Interviewer: The target is a bacterial RelE/StbE family addiction module toxin: MVYQIVILSKAFHSLESLDKLTAKRILDKLSWLSQNFDNITHSPLKDAFSGTYKLRVGEWRVIYSFDVDKRVITVHLIGHRRDIYKLH

The starting nanobody, numbered sequentially like the target, is: QVQLQESGGGLVQPGGSLRLSCAASGFSGIFNQMNWVRQAPEKGLEWVSAILGNGSITYYKDSVKGRFTVSRDNAKNTLYLQMNSLKPEDAAQYYCAKLEVTSSSWSRYRGQGTQVTVSS

Here is the predicted structure of the unmutated complex.
């Protein structure tokens, strides 16, 4: 089952600032997430990030949520693994 | 190729309305989100609104909720932003924007923009 992907303002801005190759790798992995959504184990986050999940792309992380009824994945944050789990 | 062209900007008094249009073509796939973004002088680019490809789901920056309505006519390949109750802080160059992702490439698209001026 294929999910649509929404990229919200912070993540949208992050993609504009990344080099083209890194952004492509992240976008390709998001496409994979959409196409395989029902067949994977999602990695939940806790505490300040409760209700969201992480997707790993090399040294980069994507913080997302989803709505099963609307079949939408919402991308909230994109950042380097060293930085993305700090308080927002 | 994705082509984006904005129109409908102009000068309006506070409290007035404008309807922006974006001619948009070449979109497909799971990244079928269309966006309105804006830039005021000496400010960074600010995301305003988004709409998913079938028009069923919309998103808004908090400061424009209830005043702006994004819509899409897929038969005409056109994105709209209806702006009501305009305020001086809404004055900016408005752009429609889209990510396009294929198996071999990706691109960020933004048109040339259309100016919205709000003055008493």
């Amino acid at each position: 089952m294929v999910y649509q992907i929404v990229i919200l303002s912070k993540a949208f801005h992050s993609l504009e600032s990344l080099d083209k190759l890194t952004a492509k790798r992240i976008l390709d992995k998001l496409s994979w997430l959409s196409q395989n959504f029902d067949n994977i184990t999602h990695s939940p986050l806790k505490d300040a990030f409760s209700g969201t999940y992480k997707l790993r792309v090399g040294e980069w992380r994507v913080i997302y949520s989803f709505d099963v009824d609307k079949r939408v994945i919402t991308v909230h944050l994109i950042g380097h693994r060293r930085d993305i789990y700090k308080l927002h | 190729q994705v082509q984006l062209q904005e129109s409908g900007g102009g000068l309006v008094q506070p409290g007035g309305s404008l309807r922006l249009s974006c001619a948009a073509s070449g979109f497909s796939g799971i990244f079928n989100q269309m966006n309105w973004v804006r830039q005021a002088p000496e400010k960074g680019l600010e995301w305003v609104s988004a709409i998913l490809g079938n028009g069923s789901i919309t998103y808004y920056k908090d400061s424009v909720k209830g005043r702006f309505t994004v819509s899409r006519d897929n038969a005409k390949n056109t994105l709209y932003l209806q702006m009501n109750s305009l305020k001086p802080e809404d004055a900016a160059q408005y752009y429609c924007a889209k990510l396009e992702v294929t198996s071999s490439s990706w691109s960020r698209y933004r048109g040339q923009g259309t100016q919205v001026t709000v003055s008493s």

Designer: Every structure and outcome here is computed rather than measured.

Interviewer: The first trial puts arginine in place of the binder's Ser105, which grazes target Lys24, and glycine in place of Arg108, which touches target Glu16. Is predicted binding better, or not?

Designer: It's worse, with no reliable pose. Moving the positive charge in CDR3 from beside a glutamate to beside a lysine may be unfavorable.

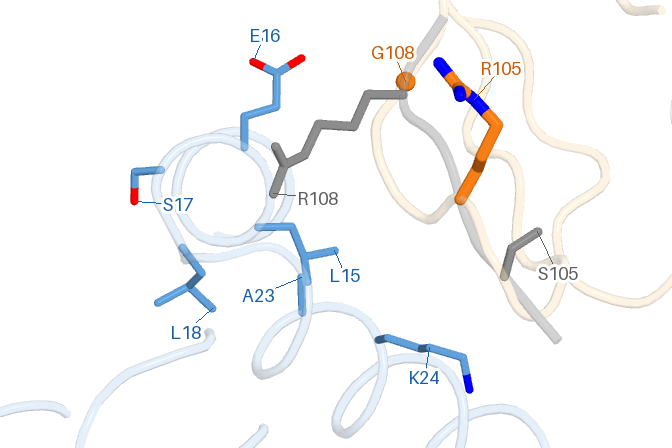
Arg105 and Gly108 with target Glu16 and Lys24, showing old side chains gray, new ones orange and target residues blue. The close-ups each come from a single predicted structure, whose polar contacts are dashed; some don't hold up in repeat predictions, and the text doesn't count them.

Interviewer: Lysine goes in place of Ser105, and glycine in place of CDR1's Ile30, which touches target Ile5, Ser31 and Ser34. Predicted binding stays about equal: true or false?

Designer: False; it's worse, and the pose is uncertain. Flexible glycine might unsettle the backbone hydrogen bond to target Ile5.

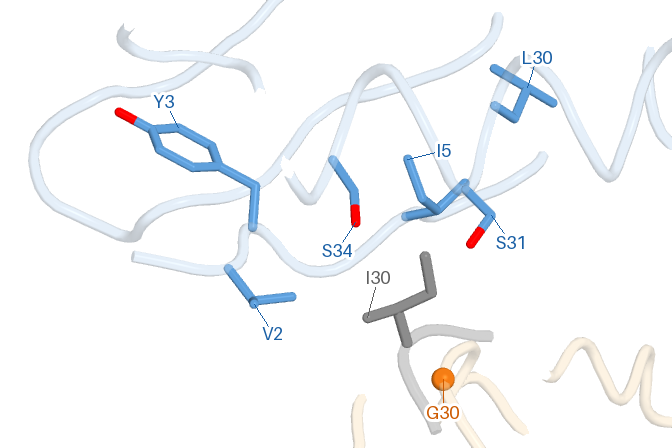
Gly30 with target Ile5, Ser31 and Ser34.

Interviewer: CDR2 takes tyrosine in place of Leu52, which touches target Val6 and Val72, and methionine in place of Ile57, against target Lys70. Is the modelled hold tighter?

Designer: Seemingly not; it loosens. No dependable pose emerges, though tyrosine may crowd those valines.

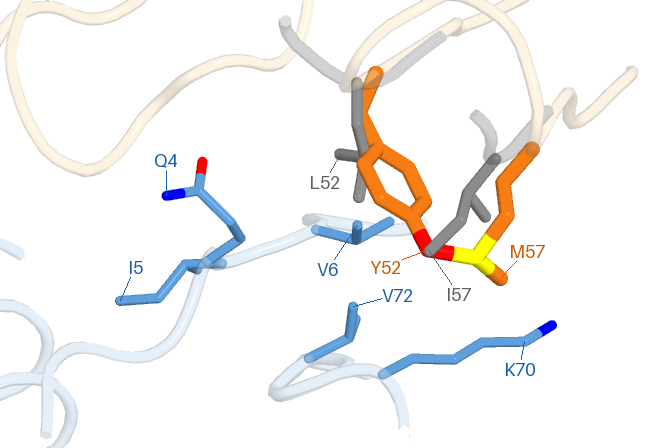
Tyr52 and Met57 with target Val6, Lys70 and Val72.

Interviewer: Tyrosines go in place of Phe31, against target Ile5, Ile7 and Leu27, and Gln33, hydrogen-bonded to target Ile7's backbone. Asparagine replaces Thr102, which grazes target Lys24. Does that reduce the predicted hold?

Designer: Yes, greatly. The pose is unresolved, but a hydroxyl may suit that hydrophobic patch poorly, and glutamine's bond may be missed.

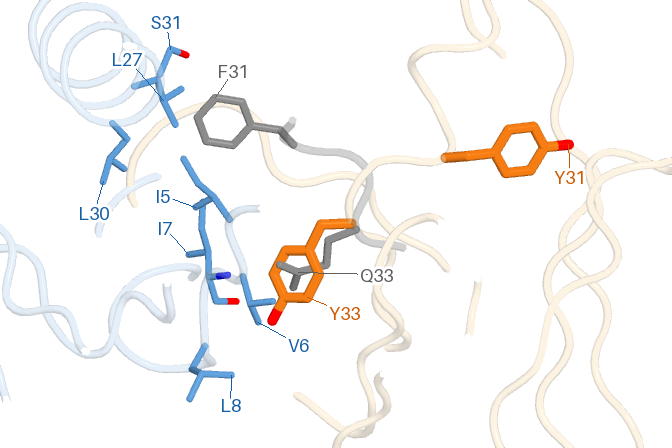
Tyr31 and Tyr33 laid onto the earlier pose, with target Ile5, Ile7 and Leu27.

Interviewer: Take tryptophan in place of Val101, against target Leu27, and isoleucine in place of Trp106, which spans target Lys20, Ala23, Lys24 and Leu27. Keep or drop?

Designer: Drop it; predicted binding suffers, with no clear pose. Relocating the large ring may spoil the fit along that helix.

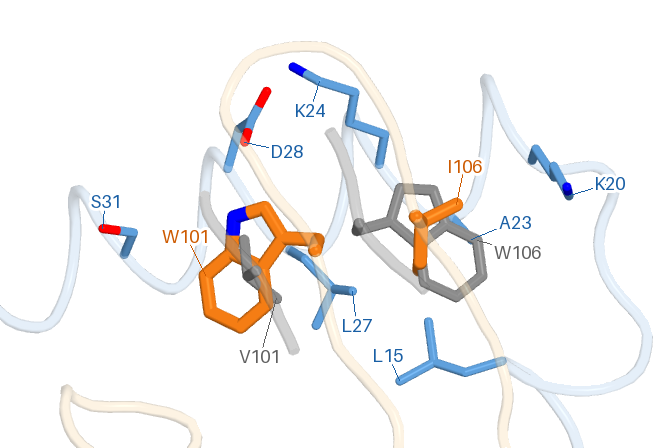
Trp101 and Ile106 with target Lys24 and Leu27.

Interviewer: Now leucine goes in place of Trp106, phenylalanine in place of Arg108, and tryptophan in place of Asn35, which brushes target Phe12. Is that a downgrade?

Designer: No, a predicted lateral move, so the starting design stays. Leucine retains the helix contacts except target Lys20, while both new rings meet target Phe12, perhaps compensating.

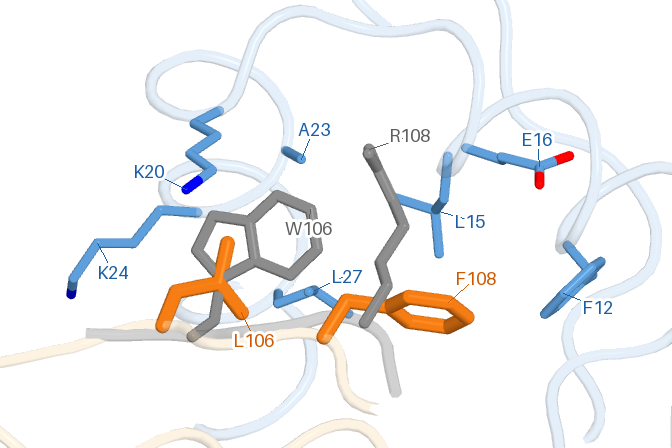
Leu106 and Phe108 with target Phe12, Ala23 and Leu27.

Interviewer: With serine in place of Leu52, against target Val6 and Val72, and leucine in place of Val101, against target Leu27, is predicted binding better?

Designer: Better, yes, and this becomes the incumbent. Ser52 retains target Val72, Leu101 adds target Lys24, and binder Asn54 and Ser56 hydrogen-bond to target Lys70. A smaller residue at 52 may let CDR2 settle closer, though neither swap is isolated.

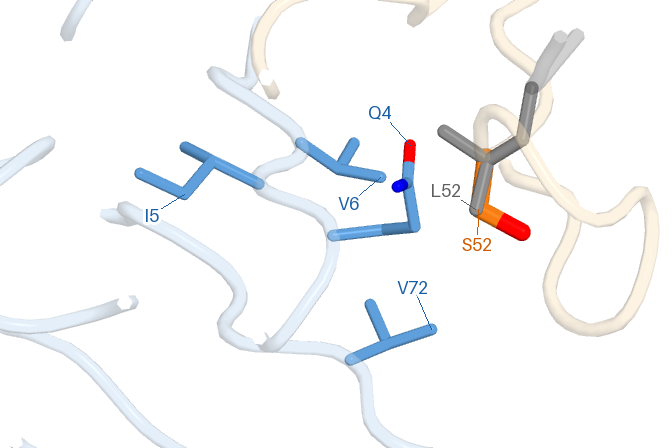
Ser52 with target Val6 and Val72.

Interviewer: Phenylalanine goes in place of Gln33, which touches target Val6 and Ile7, and serine in place of Gly53, which skims target Gln4. Predicted binding matches the incumbent's: true or false?

Designer: False; it's far worse, without a trustworthy pose. Phenylalanine cannot make glutamine's hydrogen bond, which may matter.

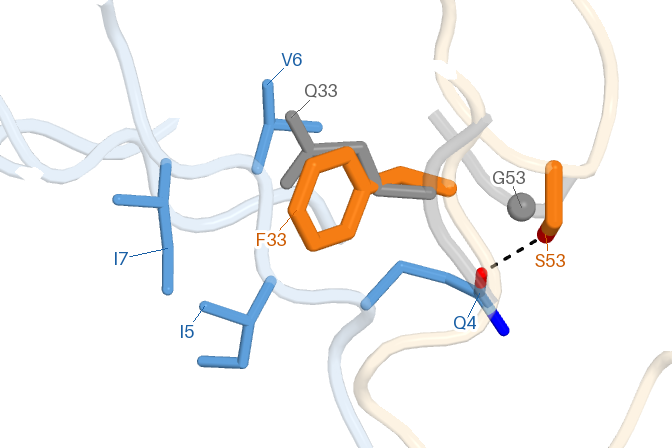
Phe33 and Ser53 with target Gln4, Val6 and Ile7.

Interviewer: What about methionines in place of that same Gln33 and of Ala50, which lacks steady target contact? Is the modelled grip tighter?

Designer: Seemingly not; it loosens sharply. Placement is uncertain, but methionine resembles glutamine in size, hinting that the amide matters.

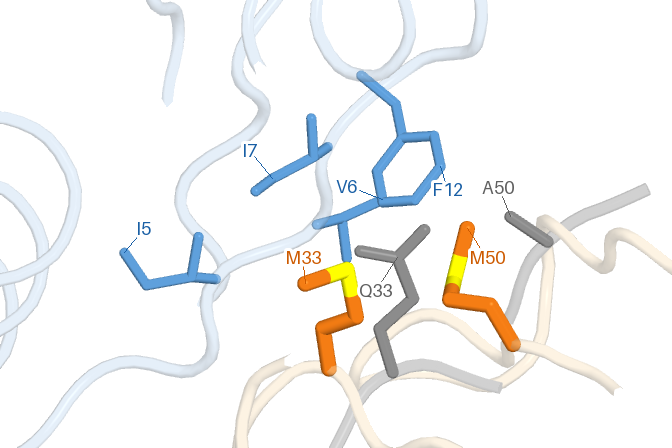
Met33 and Met50 with target Val6, Ile7 and Phe12.

Interviewer: Serine goes in place of Thr102, which grazes target Lys24, and glycine in place of Ser105, which grazes target Lys20 and Lys24. Is the hold reduced?

Designer: No, the predicted hold is about the same, and the incumbent stays. Both still brush target Lys24, suggesting these side chains contribute little.

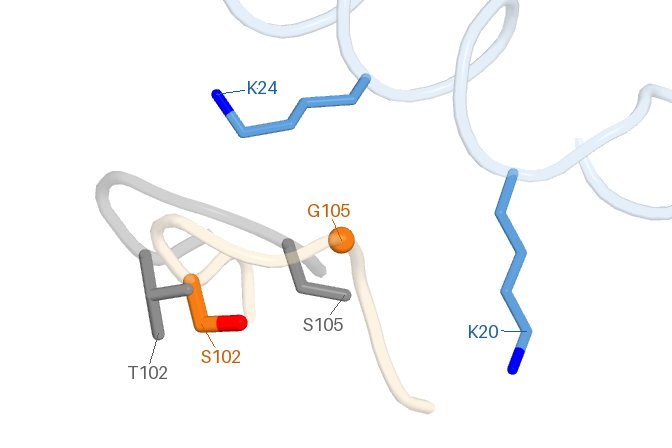
Ser102 and Gly105 with target Lys20 and Lys24.

Interviewer: Tyrosines go in place of Phe31 and Gly53, and methionine in place of Gln33, all along the target's strand from Gln4 to Ile7. Keep or drop?

Designer: Drop it; predicted binding suffers badly, leaving no settled pose. Losing glutamine's bond is again a suspect, among others.

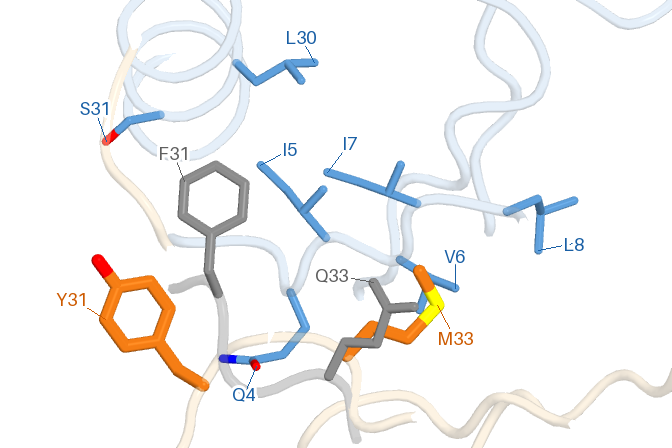
Tyr31 and Met33 laid onto the earlier pose, with target Ile5 and Ile7.

Interviewer: Proline goes in place of Ile30, against target Ile5 and Ser31; leucine in place of Asn54, hydrogen-bonded to target Lys70; and valine in place of Ile57, against target Asp67, Lys70 and Val72. A downgrade?

Designer: No, a large predicted upgrade, and the new incumbent. Pro30 regains target Ser34 and the backbone bond to Ile5, while neighboring Phe31 adds target Leu30 and Ser31. Leu54 loses its hydrogen bond but still touches target Gln4, and Val57 retains target Lys70 and Val72. Proline may stiffen CDR1 in a useful shape, though its share cannot be separated.

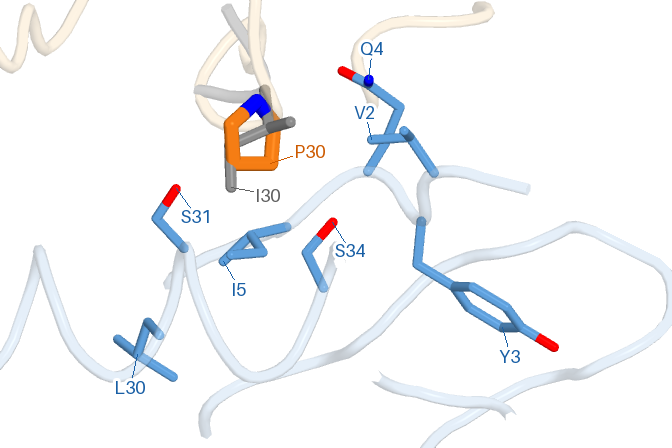
Pro30 with target Ile5, Ser31 and Ser34.

Interviewer: Next comes proline in place of Ser105, which grazes target Lys24, and arginine in place of Trp106, which covers target Phe12 and the Lys20 helix. Is predicted binding better?

Designer: No, far worse. Pro105 meets target Ala23, but Arg106 touches only target Glu16. Losing the ring's broad packing probably hurts.

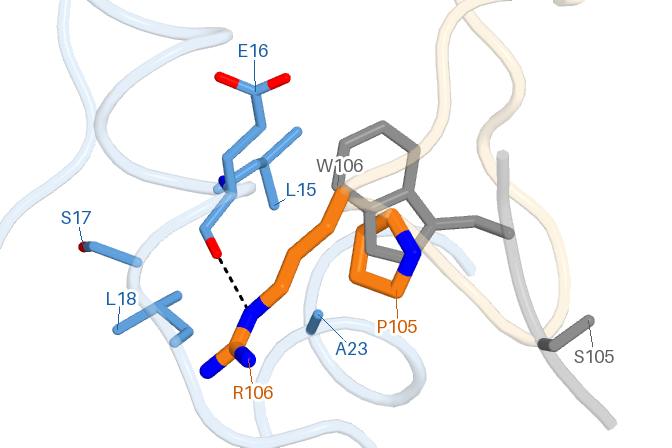
Pro105 and Arg106 with target Glu16 and Ala23, the old binder laid onto the new pose.

Interviewer: Methionine goes in place of that Trp106, and glutamate in place of Ser103, whose backbone bonds to target Lys24. Predicted binding is about equal: true or false?

Designer: False; it's far worse. Glu103 loses that bond, and Met106 touches target Phe12, Leu15, Glu16 and Leu27. Leaving target Lys20, Ala23 and Lys24 may weaken CDR3's anchoring.

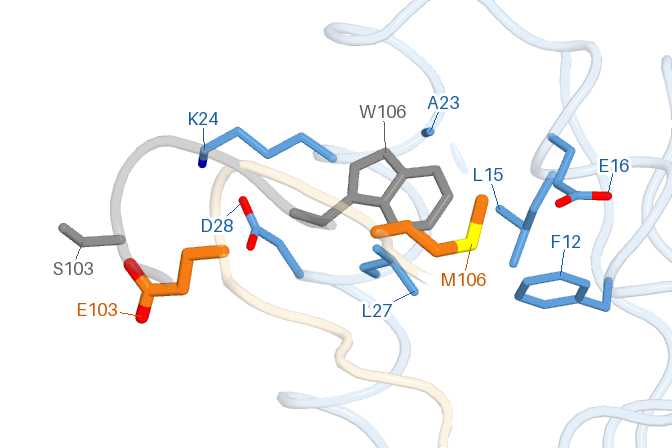
Glu103 and Met106 with target Phe12, Leu15 and Lys24.

Interviewer: Leucine goes in place of Phe31, on the target's hydrophobic patch; arginine in place of Ser52, which skims target Val6 and Val72; and alanine in place of Leu99, against target Phe12 and Leu27. A tighter modelled grip?

Designer: Seemingly not; it's far looser, with no credible pose. Two smaller side chains may leave gaps, while arginine may crowd CDR2.

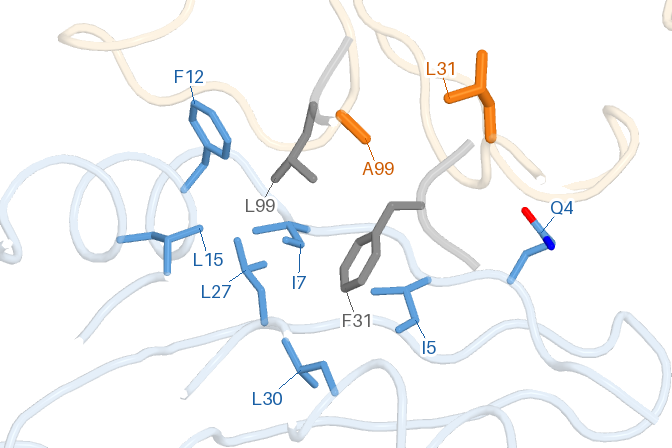
Leu31 and Ala99 laid onto the earlier pose, with target Ile7, Phe12 and Leu27.

Interviewer: Arginine goes in place of Gly29, whose backbone bonds to target Gln4. Isoleucine replaces Ser52 and threonine replaces Ser105, both only lightly engaged. Is the predicted hold reduced?

Designer: Yes, greatly. Arg29 loses the bond and grazes target Val2, Thr105 stays peripheral, and Ile52 presses against target Val6 and Val72. Bulk at 52 may again interfere, though the contacts don't settle it.

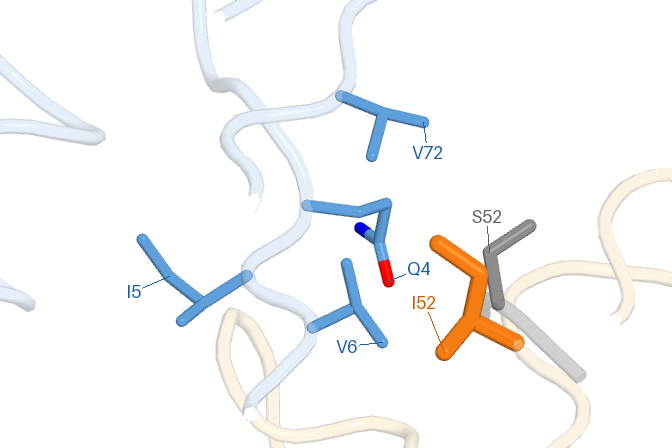
Ile52 with target Val6 and Val72.

Interviewer: Consider alanine in place of that Gly29, and valine in place of Leu101, against target Leu27. Keep or drop?

Designer: Keep it as the incumbent; predicted binding improves. Val101 touches target Lys24 and Leu27, while Ala29 has no steady contact, and bonds to target Gln4 disappear. The contacts explain little; alanine might restrain CDR1.

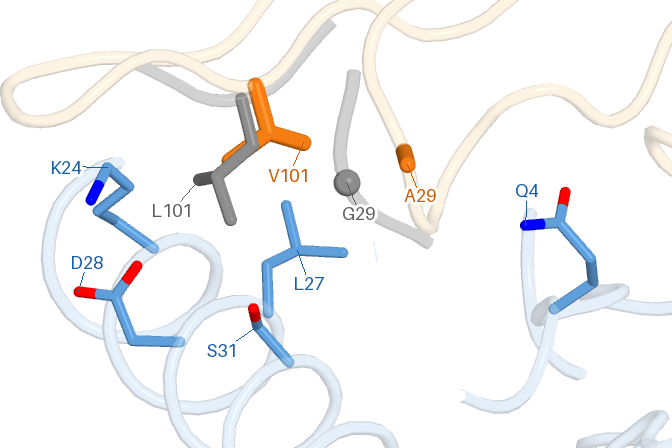
Ala29 and Val101 with target Gln4, Lys24 and Leu27.

Interviewer: Aspartate goes in place of Tyr59, which touches target Val6 and Leu8 and hydrogen-bonds to Thr74, and glutamate in place of Trp106, on the target's helix. A downgrade?

Designer: Yes, a large predicted one, and the pose shifts. Asp59 merely brushes target Leu8 and Ser9, and Glu106 retains only target Lys20. Acids probably cannot replace aromatic packing, even near lysines.

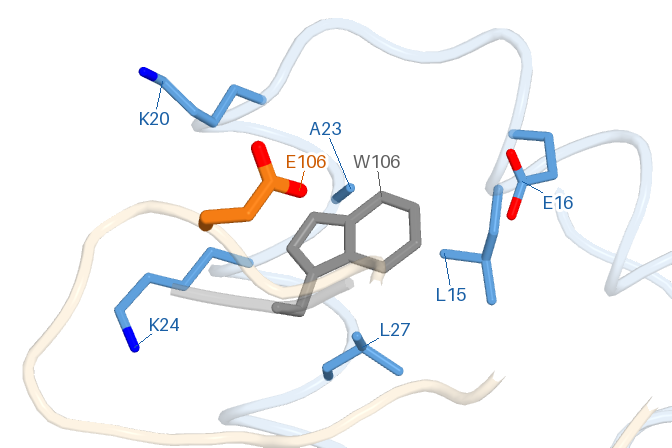
Glu106 with target Lys20 and Lys24.

Interviewer: With leucine in place of Pro30, backbone-bonded to target Ile5, and aspartate in place of that same Trp106, is predicted binding better?

Designer: No, far worse, and the pose is undetermined. It may sacrifice both CDR1 rigidity and helix packing.

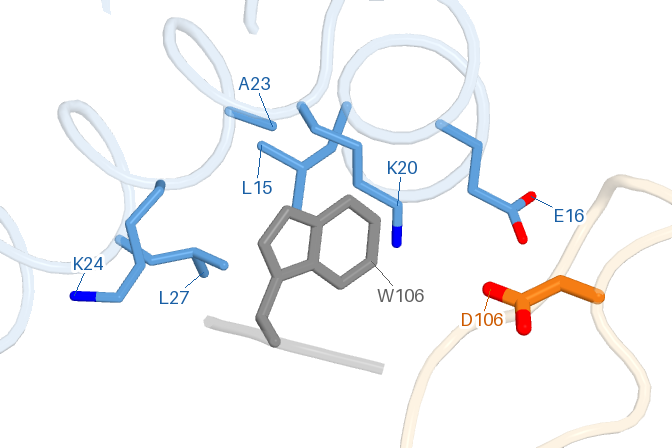
Asp106 laid onto the earlier pose, with target Lys20, Lys24 and Leu27.

Interviewer: Which design is best overall?

Designer: The incumbent, with Ala29, Pro30, Ser52, Leu54 and Val57, and its original Val101 restored. It is predicted to bind far better than the start: QVQLQESGGGLVQPGGSLRLSCAASGFSAPFNQMNWVRQAPEKGLEWVSAISGLGSVTYYKDSVKGRFTVSRDNAKNTLYLQMNSLKPEDAAQYYCAKLEVTSSSWSRYRGQGTQVTVSS

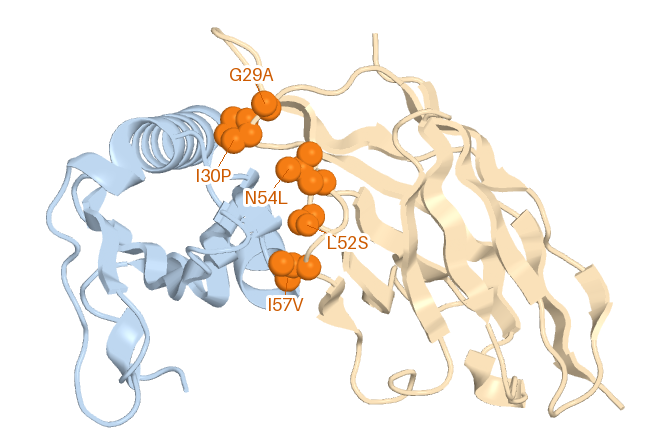
The final complex, target pale blue and binder pale orange, with side chains differing from the start as orange spheres.

Interviewer: What does this target want from a binder?

Designer: The predictions favor hydrogen bonds to its strand backbone, surrounded by hydrophobic packing. That means rigid Pro30 pairing with target Ile5, Gln33's amide bonding to target Ile7, aromatic Phe31 between strand and helix, and Tyr59 over target Val6, Leu8 and Thr74. In CDR3, they favor Leu99, Val101 and broad Trp106 around target Leu27, with Arg108 forming a salt bridge to target Glu16.

They also favor small serine at binder position 52, and disfavor bulk there, replacing Gln33, or charge at 106. Because every trial combines swaps, each single-position preference remains an inference.